# Side-chain substitutions in a minibinder against DedD

The binder covered a surface of helices and loops on the cell division protein DedD from Bacillales, where hydrophobic side chains lay among polar and charged ones. It was a three-helix minibinder of 71 residues.

Target sequence: MYKHRITIGRSIPLRKSWDEYFMDIADVVATRSTCNKLAVGCVIVLDKMIVSTGYNGSIHGHEHCKDVGCLINDEGRCIRTIHAEQNAIIHAKRDEIMGATAYVTHEPCETCSKLLNQAGIKRIVFRHRYKNDRNKVFLEGVEVVQIGSS

Starting binder: DSDVSAIFAFTLWIFMNFDLSPEDRAKLKRLRSEFAKAAREKYAQGDYEVVYSPPLDEYLNFIKEVMKKYR

Backbone model:
Amino acid sequence: MYKHRITIGRSIPLRKSWDEYFMDIADVVATRSTCNKLAVGCVIVLDKMIVSTGYNGSIHGHEHCKDVGCLINDEGRCIRTIHAEQNAIIHAKRDEIMGATAYVTHEPCETCSKLLNQAGIKRIVFRHRYKNDRNKVFLEGVEVVQIGSS
Amino acid sequence: DSDVSAIFAFTLWIFMNFDLSPEDRAKLKRLRSEFAKAAREKYAQGDYEVVYSPPLDEYLNFIKEVMKKYR
């Protein structure tokens, strides 16, 4: 009995690790970014289940988000750009975020790092380094992992 | 500004997930506004290291209290 079945001209792909799997999904999420300078994707995972996703960019069509209590500036000002991490948080409930892992295509900025920690994220995995190592100070108590493409 | 936008989005997330008293809601709005004012002033001076400002620390400390109080 063969360990793997081969279907007409194709082999079964190698099984990805969970971190590679969810980071590849974050890469796909990033393809929806509306930002012209850098496409960022974020996937929040708890117990191997995707809790939410987010990509960076302007809130296009914001006036139609009646069901989720969309982002409305208290001062009546338009929010120009939302980071992928914050978009992912806003679409998740607090009990879905506590203890979760955030997969982010790019290293979070200092402010987003503090907010991810405060929301209860316990592990952050990223692919591309965006800034220096100052985030270690803001992510105390949070496991931080950088993975490559392979 | 991405820092101000992040704090406004996070404040909205708190309001959506925690049923704050009117007093705690008003205090959080005030702390958010004080951060935004401080950030705007620092940006006008060419200072983009807002993340280390005392108003941000006050905001985050109050968020810790809210998340503990309103489990």

All complexes were modeled, and every binding outcome is a prediction rather than a measurement. Each mutant was built from, and compared with, the best design so far. Residues belong to the binder unless assigned to DedD.

## 1. F10L

Phe10, in helix 1, rested against DedD's Leu115, Gln118 and Ala119. With leucine there, the mutant scored far below the starting design and could not be placed reliably on the target. Leucine probably filled this patch less completely than the broad aromatic ring.

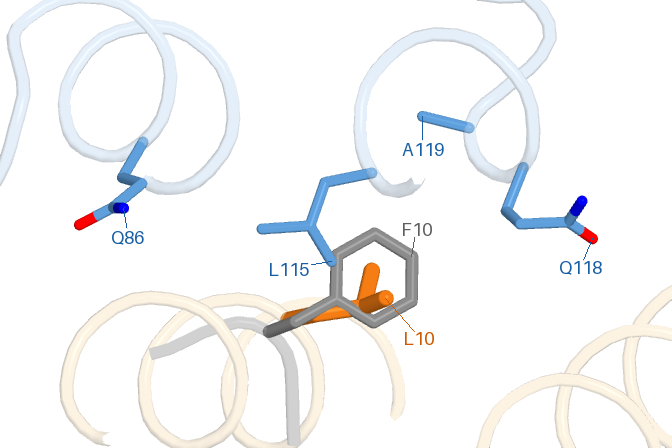
F10L near DedD's Leu115, Gln118 and Ala119, with the old side chain gray, the new one orange and target residues blue. Only one of the repeated predictions is pictured each time, with dashes for its possible hydrogen bonds; the text counts only contacts that most of the models share.

## 2. V51A

Loop residue Val51 touched DedD's Glu110 and Lys114, and its backbone hydrogen-bonded to that lysine. Alanine was predicted to boost binding greatly and was carried forward. The backbone bond and glutamate contact remained, while Leu56 gained contact with DedD's Lys114 and Leu60 with DedD's Gln118. The smaller side chain may have let helix 3 settle closer.

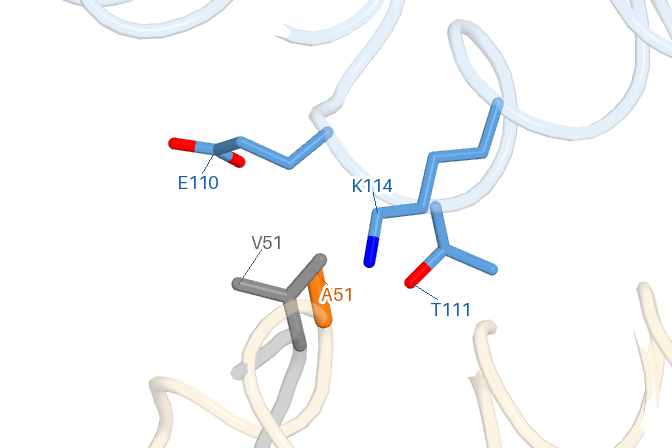
V51A beside DedD's Glu110, Thr111 and Lys114.

## 3. I7V+R40L+L56H+D57L

Ile7 touched DedD's Thr111 and Leu115, Leu56 and Asp57 met DedD's Lys114 through packing and a salt bridge, and Arg40 had no steady partner. This mutant scored far below the best design so far. Its placement was uncertain, so no contact explained the result, although reduced hydrophobic packing was plausible.

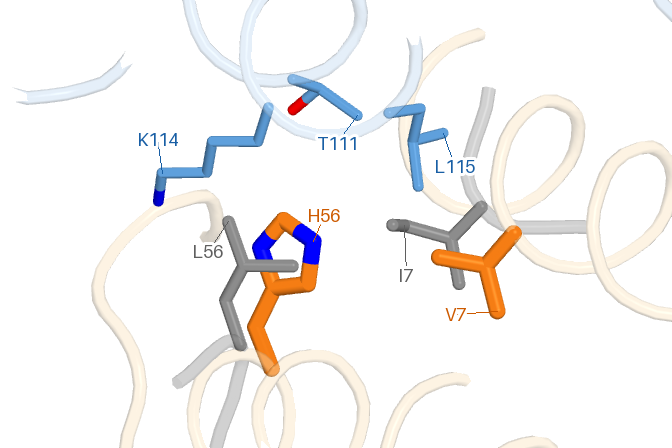
L56H and I7V near DedD's Thr111, Lys114 and Leu115.

## 4. D3N

Asp3, early in helix 1, hydrogen-bonded to DedD's Thr111. Its neutral counterpart, asparagine, was predicted to diminish binding sharply. The hydrogen bond survived, though Leu56 lost contact with DedD's Lys114. Since the two side chains are similar in shape, the negative charge probably mattered.

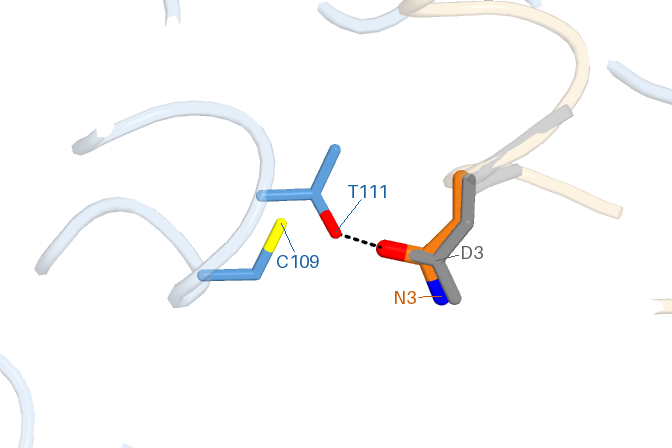
D3N beside DedD's Cys109 and Thr111.

## 5. D1S+I7K+N17R

Asp1 had no lasting contact, Ile7 lay against DedD's Thr111 and Leu115, and Asn17 hydrogen-bonded to the backbone of DedD's Arg94. The combination scored far below the best design so far. No dependable complex emerged. Lysine at a hydrophobic contact and arginine beside another arginine could both have been costly.

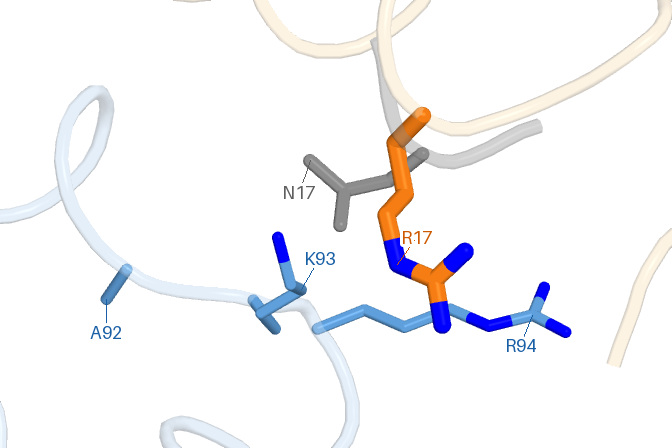
N17R, overlaid on the earlier design's pose, near DedD's Ala92, Lys93 and Arg94.

## 6. D3E

Glutamate lengthened Asp3, the partner of DedD's Thr111, by one carbon. Predicted binding diminished. Glu3 still touched the threonine but lacked the hydrogen bond. Together with the larger penalty for asparagine, this suggested that both charge and short reach counted here.

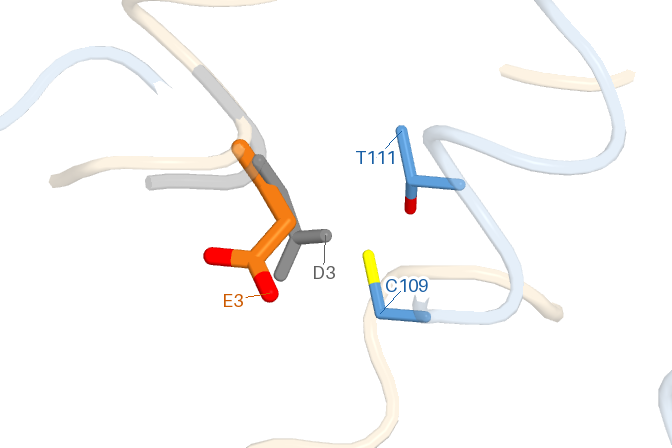
D3E beside DedD's Cys109 and Thr111.

## 7. A6Y+F8L+N17D+L56D

Ala6, Asn17 and Leu56 contacted DedD's Gln86, Arg94 and Lys114, respectively, while Phe8 grazed DedD's Leu71. The mutant scored far below the best design so far, and its position was unresolved. Tyrosine may have crowded the space that alanine occupied, but the substitutions could not be judged separately.

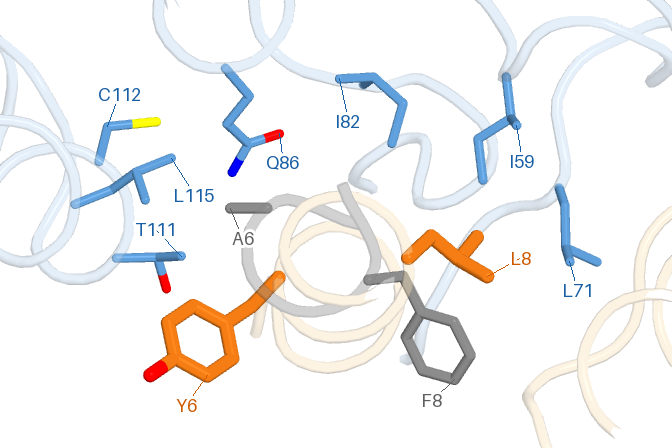
A6Y and F8L near DedD's Leu71, Ile82 and Gln86.

## 8. M16L+Y52I+L56F

Met16 touched DedD's Ile90, Tyr52 its Phe138, and Leu56 its Lys114. Together, the substitutions were predicted to boost binding, and all were kept. Leu16 only brushed the isoleucine, Ile52 retained its partner, and Phe56 spread across DedD's Thr111, Lys114 and Leu115. That wider packing from helix 3 may have helped, though no mutant isolated it.

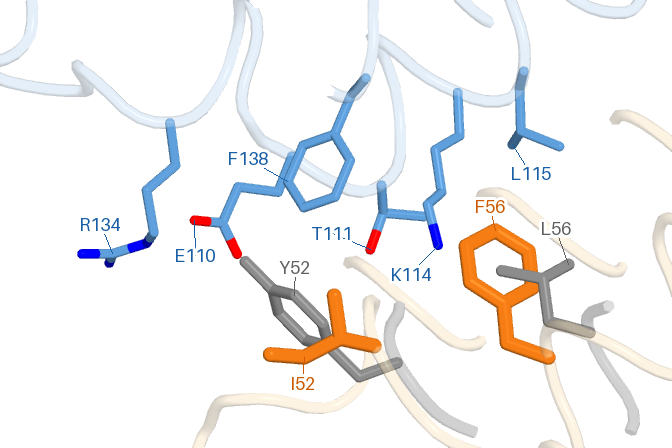
Y52I and L56F near DedD's Thr111, Lys114, Leu115 and Phe138.

## 9. N17Y+F18W+R71M

All three original residues met DedD's Arg94: Asn17 through hydrogen bonds and packing, Phe18 through packing, and Arg71 through its backbone. Replacing them was predicted to diminish binding severely. The model gave no trustworthy arrangement, perhaps because larger rings disrupted this polar site.

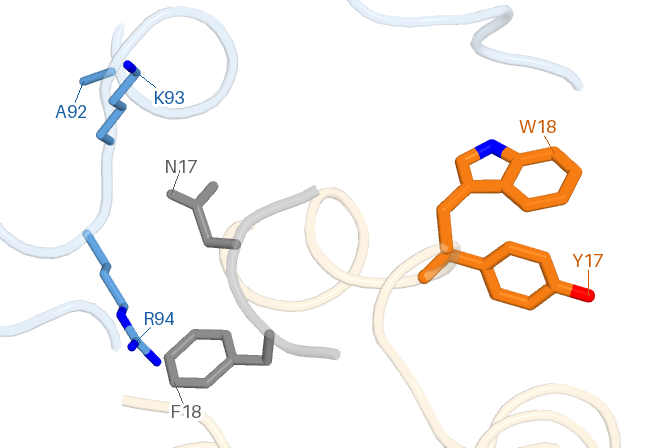
F18W and N17Y, overlaid on the earlier design's pose, near DedD's Ala92, Lys93 and Arg94.

## 10. S2A+N17L+F18Y

Ser2 hydrogen-bonded to DedD's His83, and Asn17 to DedD's Arg94, which Phe18 also touched. This set scored far below the best design so far. Ala2 bonded to the histidine through its backbone, but Leu17 made no hydrogen bonds and Tyr18 hardly reached the arginine. Trp13 also lost contact with it. Loosening around that arginine was a likely contributor.

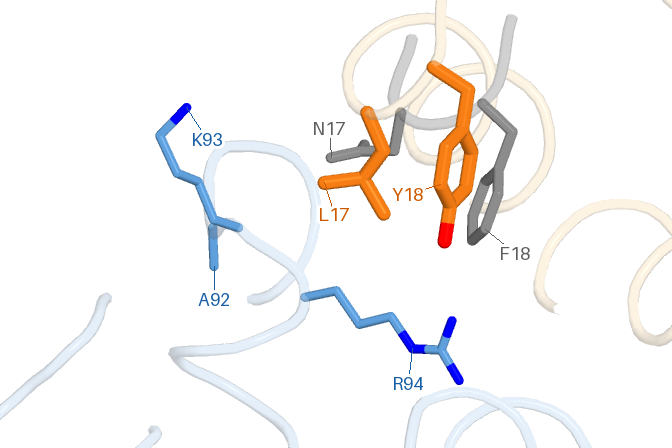
N17L and F18Y beside DedD's Ala92, Lys93 and Arg94.

## 11. F8L

By now, Phe8 in helix 1 lay against DedD's loop residues Asn73, Asp74 and Ile79. Leucine alone was predicted to diminish binding. It kept the other contacts but missed the aspartate, suggesting that the ring spanned this loop better.

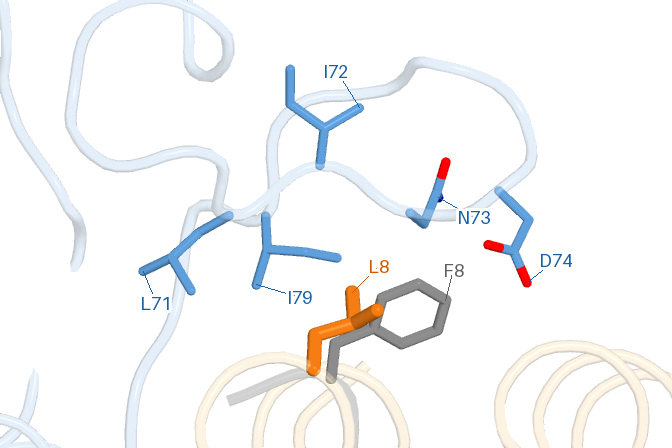
F8L beside DedD's Asn73, Asp74 and Ile79.

## 12. I63S

Ile63, in helix 3, leaned on DedD's Gln118. The serine mutant scored about level with the best design so far and was not adopted. Ser63 scarcely reached the glutamine, and Ile7 lost contact with DedD's Leu115, so neither contact appeared essential.

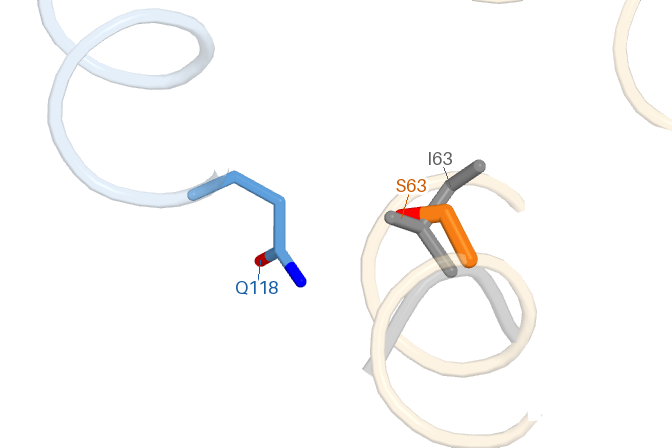
I63S beside DedD's Gln118.

## 13. F18Y+I52Y+D57N+I63S

Phe18, Ile52 and Ile63 touched DedD's Arg94, Phe138 and Gln118, respectively, and Asp57 formed a salt bridge with DedD's Lys114. The mutant scored above the best design so far and replaced it. Tyr18 stayed on the arginine, the restored Tyr52 met DedD's Glu110, and Phe8 gained DedD's Ile72. Asn57 gave up the salt bridge, and Ser63 made little contact. New packing may have outweighed the losses, but no single substitution could be credited.

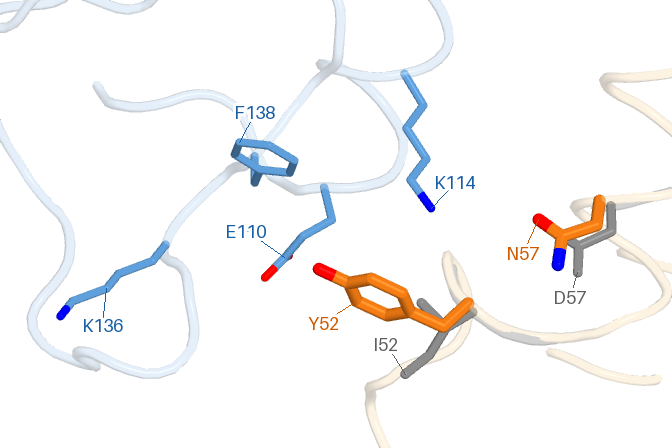
I52Y and D57N near DedD's Glu110, Lys114 and Phe138.

## 14. R32A+L60E+K64L+M67L

Arg32, in helix 2, formed a salt bridge with DedD's Asp74. Leu60 touched DedD's Lys114 and Gln118, and Met67 and, faintly, Lys64 met that glutamine. Predicted binding diminished greatly. Although Glu60 paired with the lysine and Leu67 reached DedD's Arg94, the original salt bridge vanished and Phe8 lost DedD's Ile72, Asn73 and Asp74. The new contacts apparently could not compensate for releasing that loop.

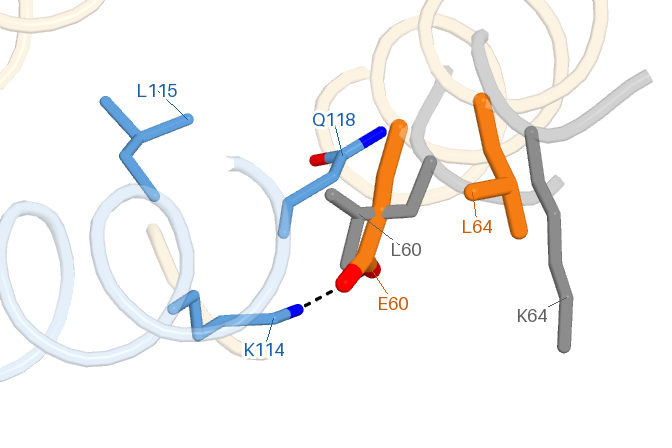
L60E and K64L near DedD's Lys114, Leu115 and Gln118.

## 15. S2G+I7M+F10I

Ser2 bonded to DedD's His83, Ile7 skimmed its Leu115, and Phe10 covered its Leu115, Gln118 and Ala119. The mutant scored far below the best design so far, with no reliable binding geometry. This echoed F10L, although flexible glycine might also have frayed helix 1.

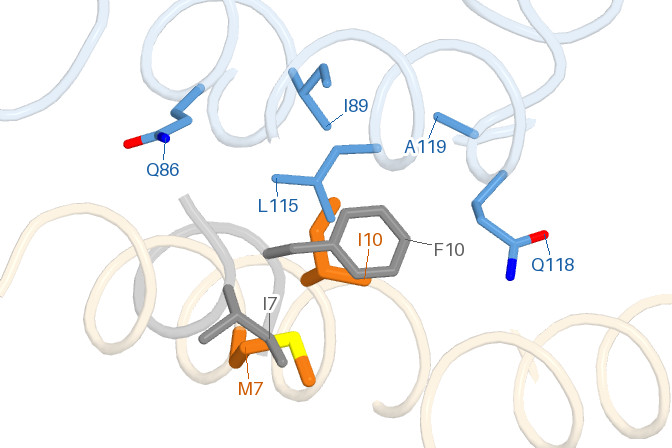
F10I and I7M near DedD's Leu115, Gln118 and Ala119.

## 16. S2Y+F10W+S33H+S63H

Ser2 and Ser33 hydrogen-bonded to DedD's His83 and Asp74, respectively. Phe10 occupied the patch around DedD's Leu115, and Ser63 grazed DedD's Gln118. Enlarging all four was predicted to diminish binding steeply. Crowding was a reasonable guess, but the complex was too uncertain to show it.

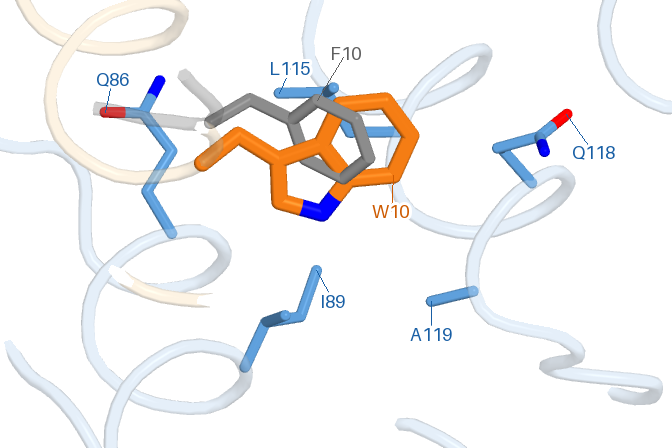
F10W near DedD's Ile89, Leu115, Gln118 and Ala119.

## 17. F8L+L16K+F56L+L60I

Phe8 lay on DedD's Asp74 loop, Leu16 touched DedD's Val68, and Phe56 and Leu60 shared DedD's Lys114. This mutant scored far below the best design so far. Leu8 had no steady contact, Lys16 and Leu56 only brushed the target, and Ile60 kept just the lysine. Arg32's salt bridge also disappeared. Losing two rings probably loosened separate parts of the interface.

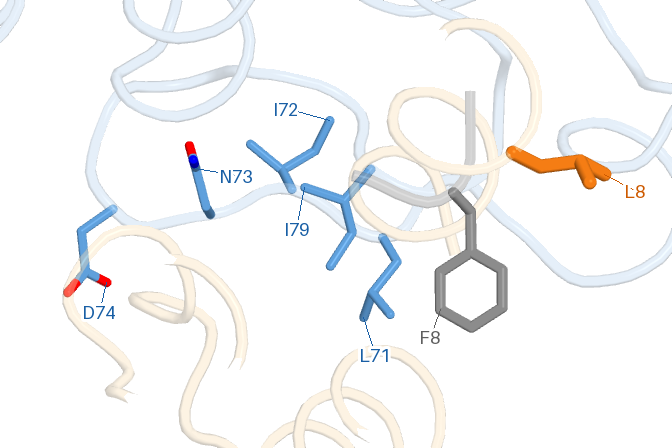
F8L near DedD's Ile72, Asn73, Asp74 and Ile79.

## 18. L16K+R32A+A38I+P55K

Leu16 contacted DedD's Val68 and Arg32 paired with DedD's Asp74, while Ala38 and Pro55 had no stable partners. The substitutions were predicted to diminish binding. Lys16 merely grazed DedD's Ile90, the salt bridge was gone, and Phe8 lost DedD's Asn73 and Asp74. Both mutants containing R32A shed these ring contacts, hinting that Arg32 helped hold the loop near Phe8.

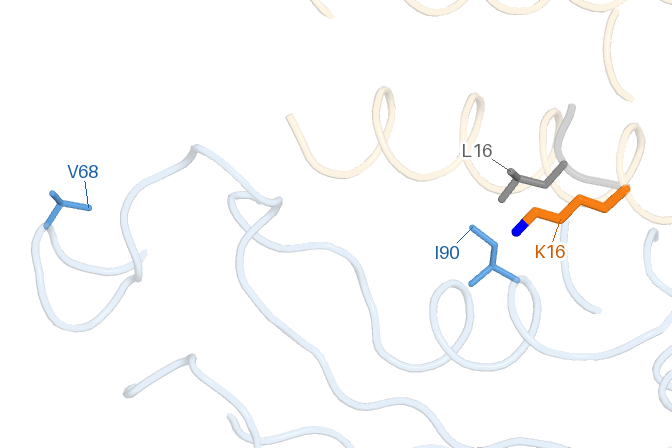
L16K near DedD's Val68 and Ile90.

## The resulting design

Mutant 13 was the best overall and scored far above the start, with a confidently modeled interface. It carried M16L+F18Y+V51A+L56F+D57N+I63S.

Final binder: DSDVSAIFAFTLWIFLNYDLSPEDRAKLKRLRSEFAKAAREKYAQGDYEVAYSPPFNEYLNFSKEVMKKYR

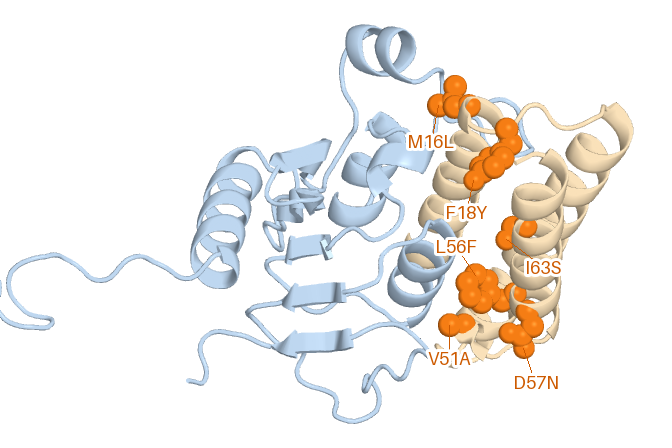
The final complex, with DedD pale blue, the binder pale orange and side chains that differ from the start as orange spheres.

## What DedD wants from a binder

Helix 1 carried much of the modeled interface. The predictions favored a short, negative aspartate at position 3, phenylalanine at 8 against DedD's Asp74 loop, and phenylalanine at 10 against DedD's Leu115 patch. Trp13, never substituted, combined hydrophobic packing with hydrogen bonds to DedD's backbone. At loop position 51, small alanine was strongly preferred to valine.

Less directly, combined substitutions supported hydrogen-bonding asparagine at 17, salt-bridging arginine at 32 and an aromatic ring at 56, while position 63 tolerated serine. The predictions argued against trading the interface rings for aliphatic side chains or neutralizing Asp3 and, more tentatively, against adding bulk at Ala6 or charge at hydrophobic positions 7 and 16.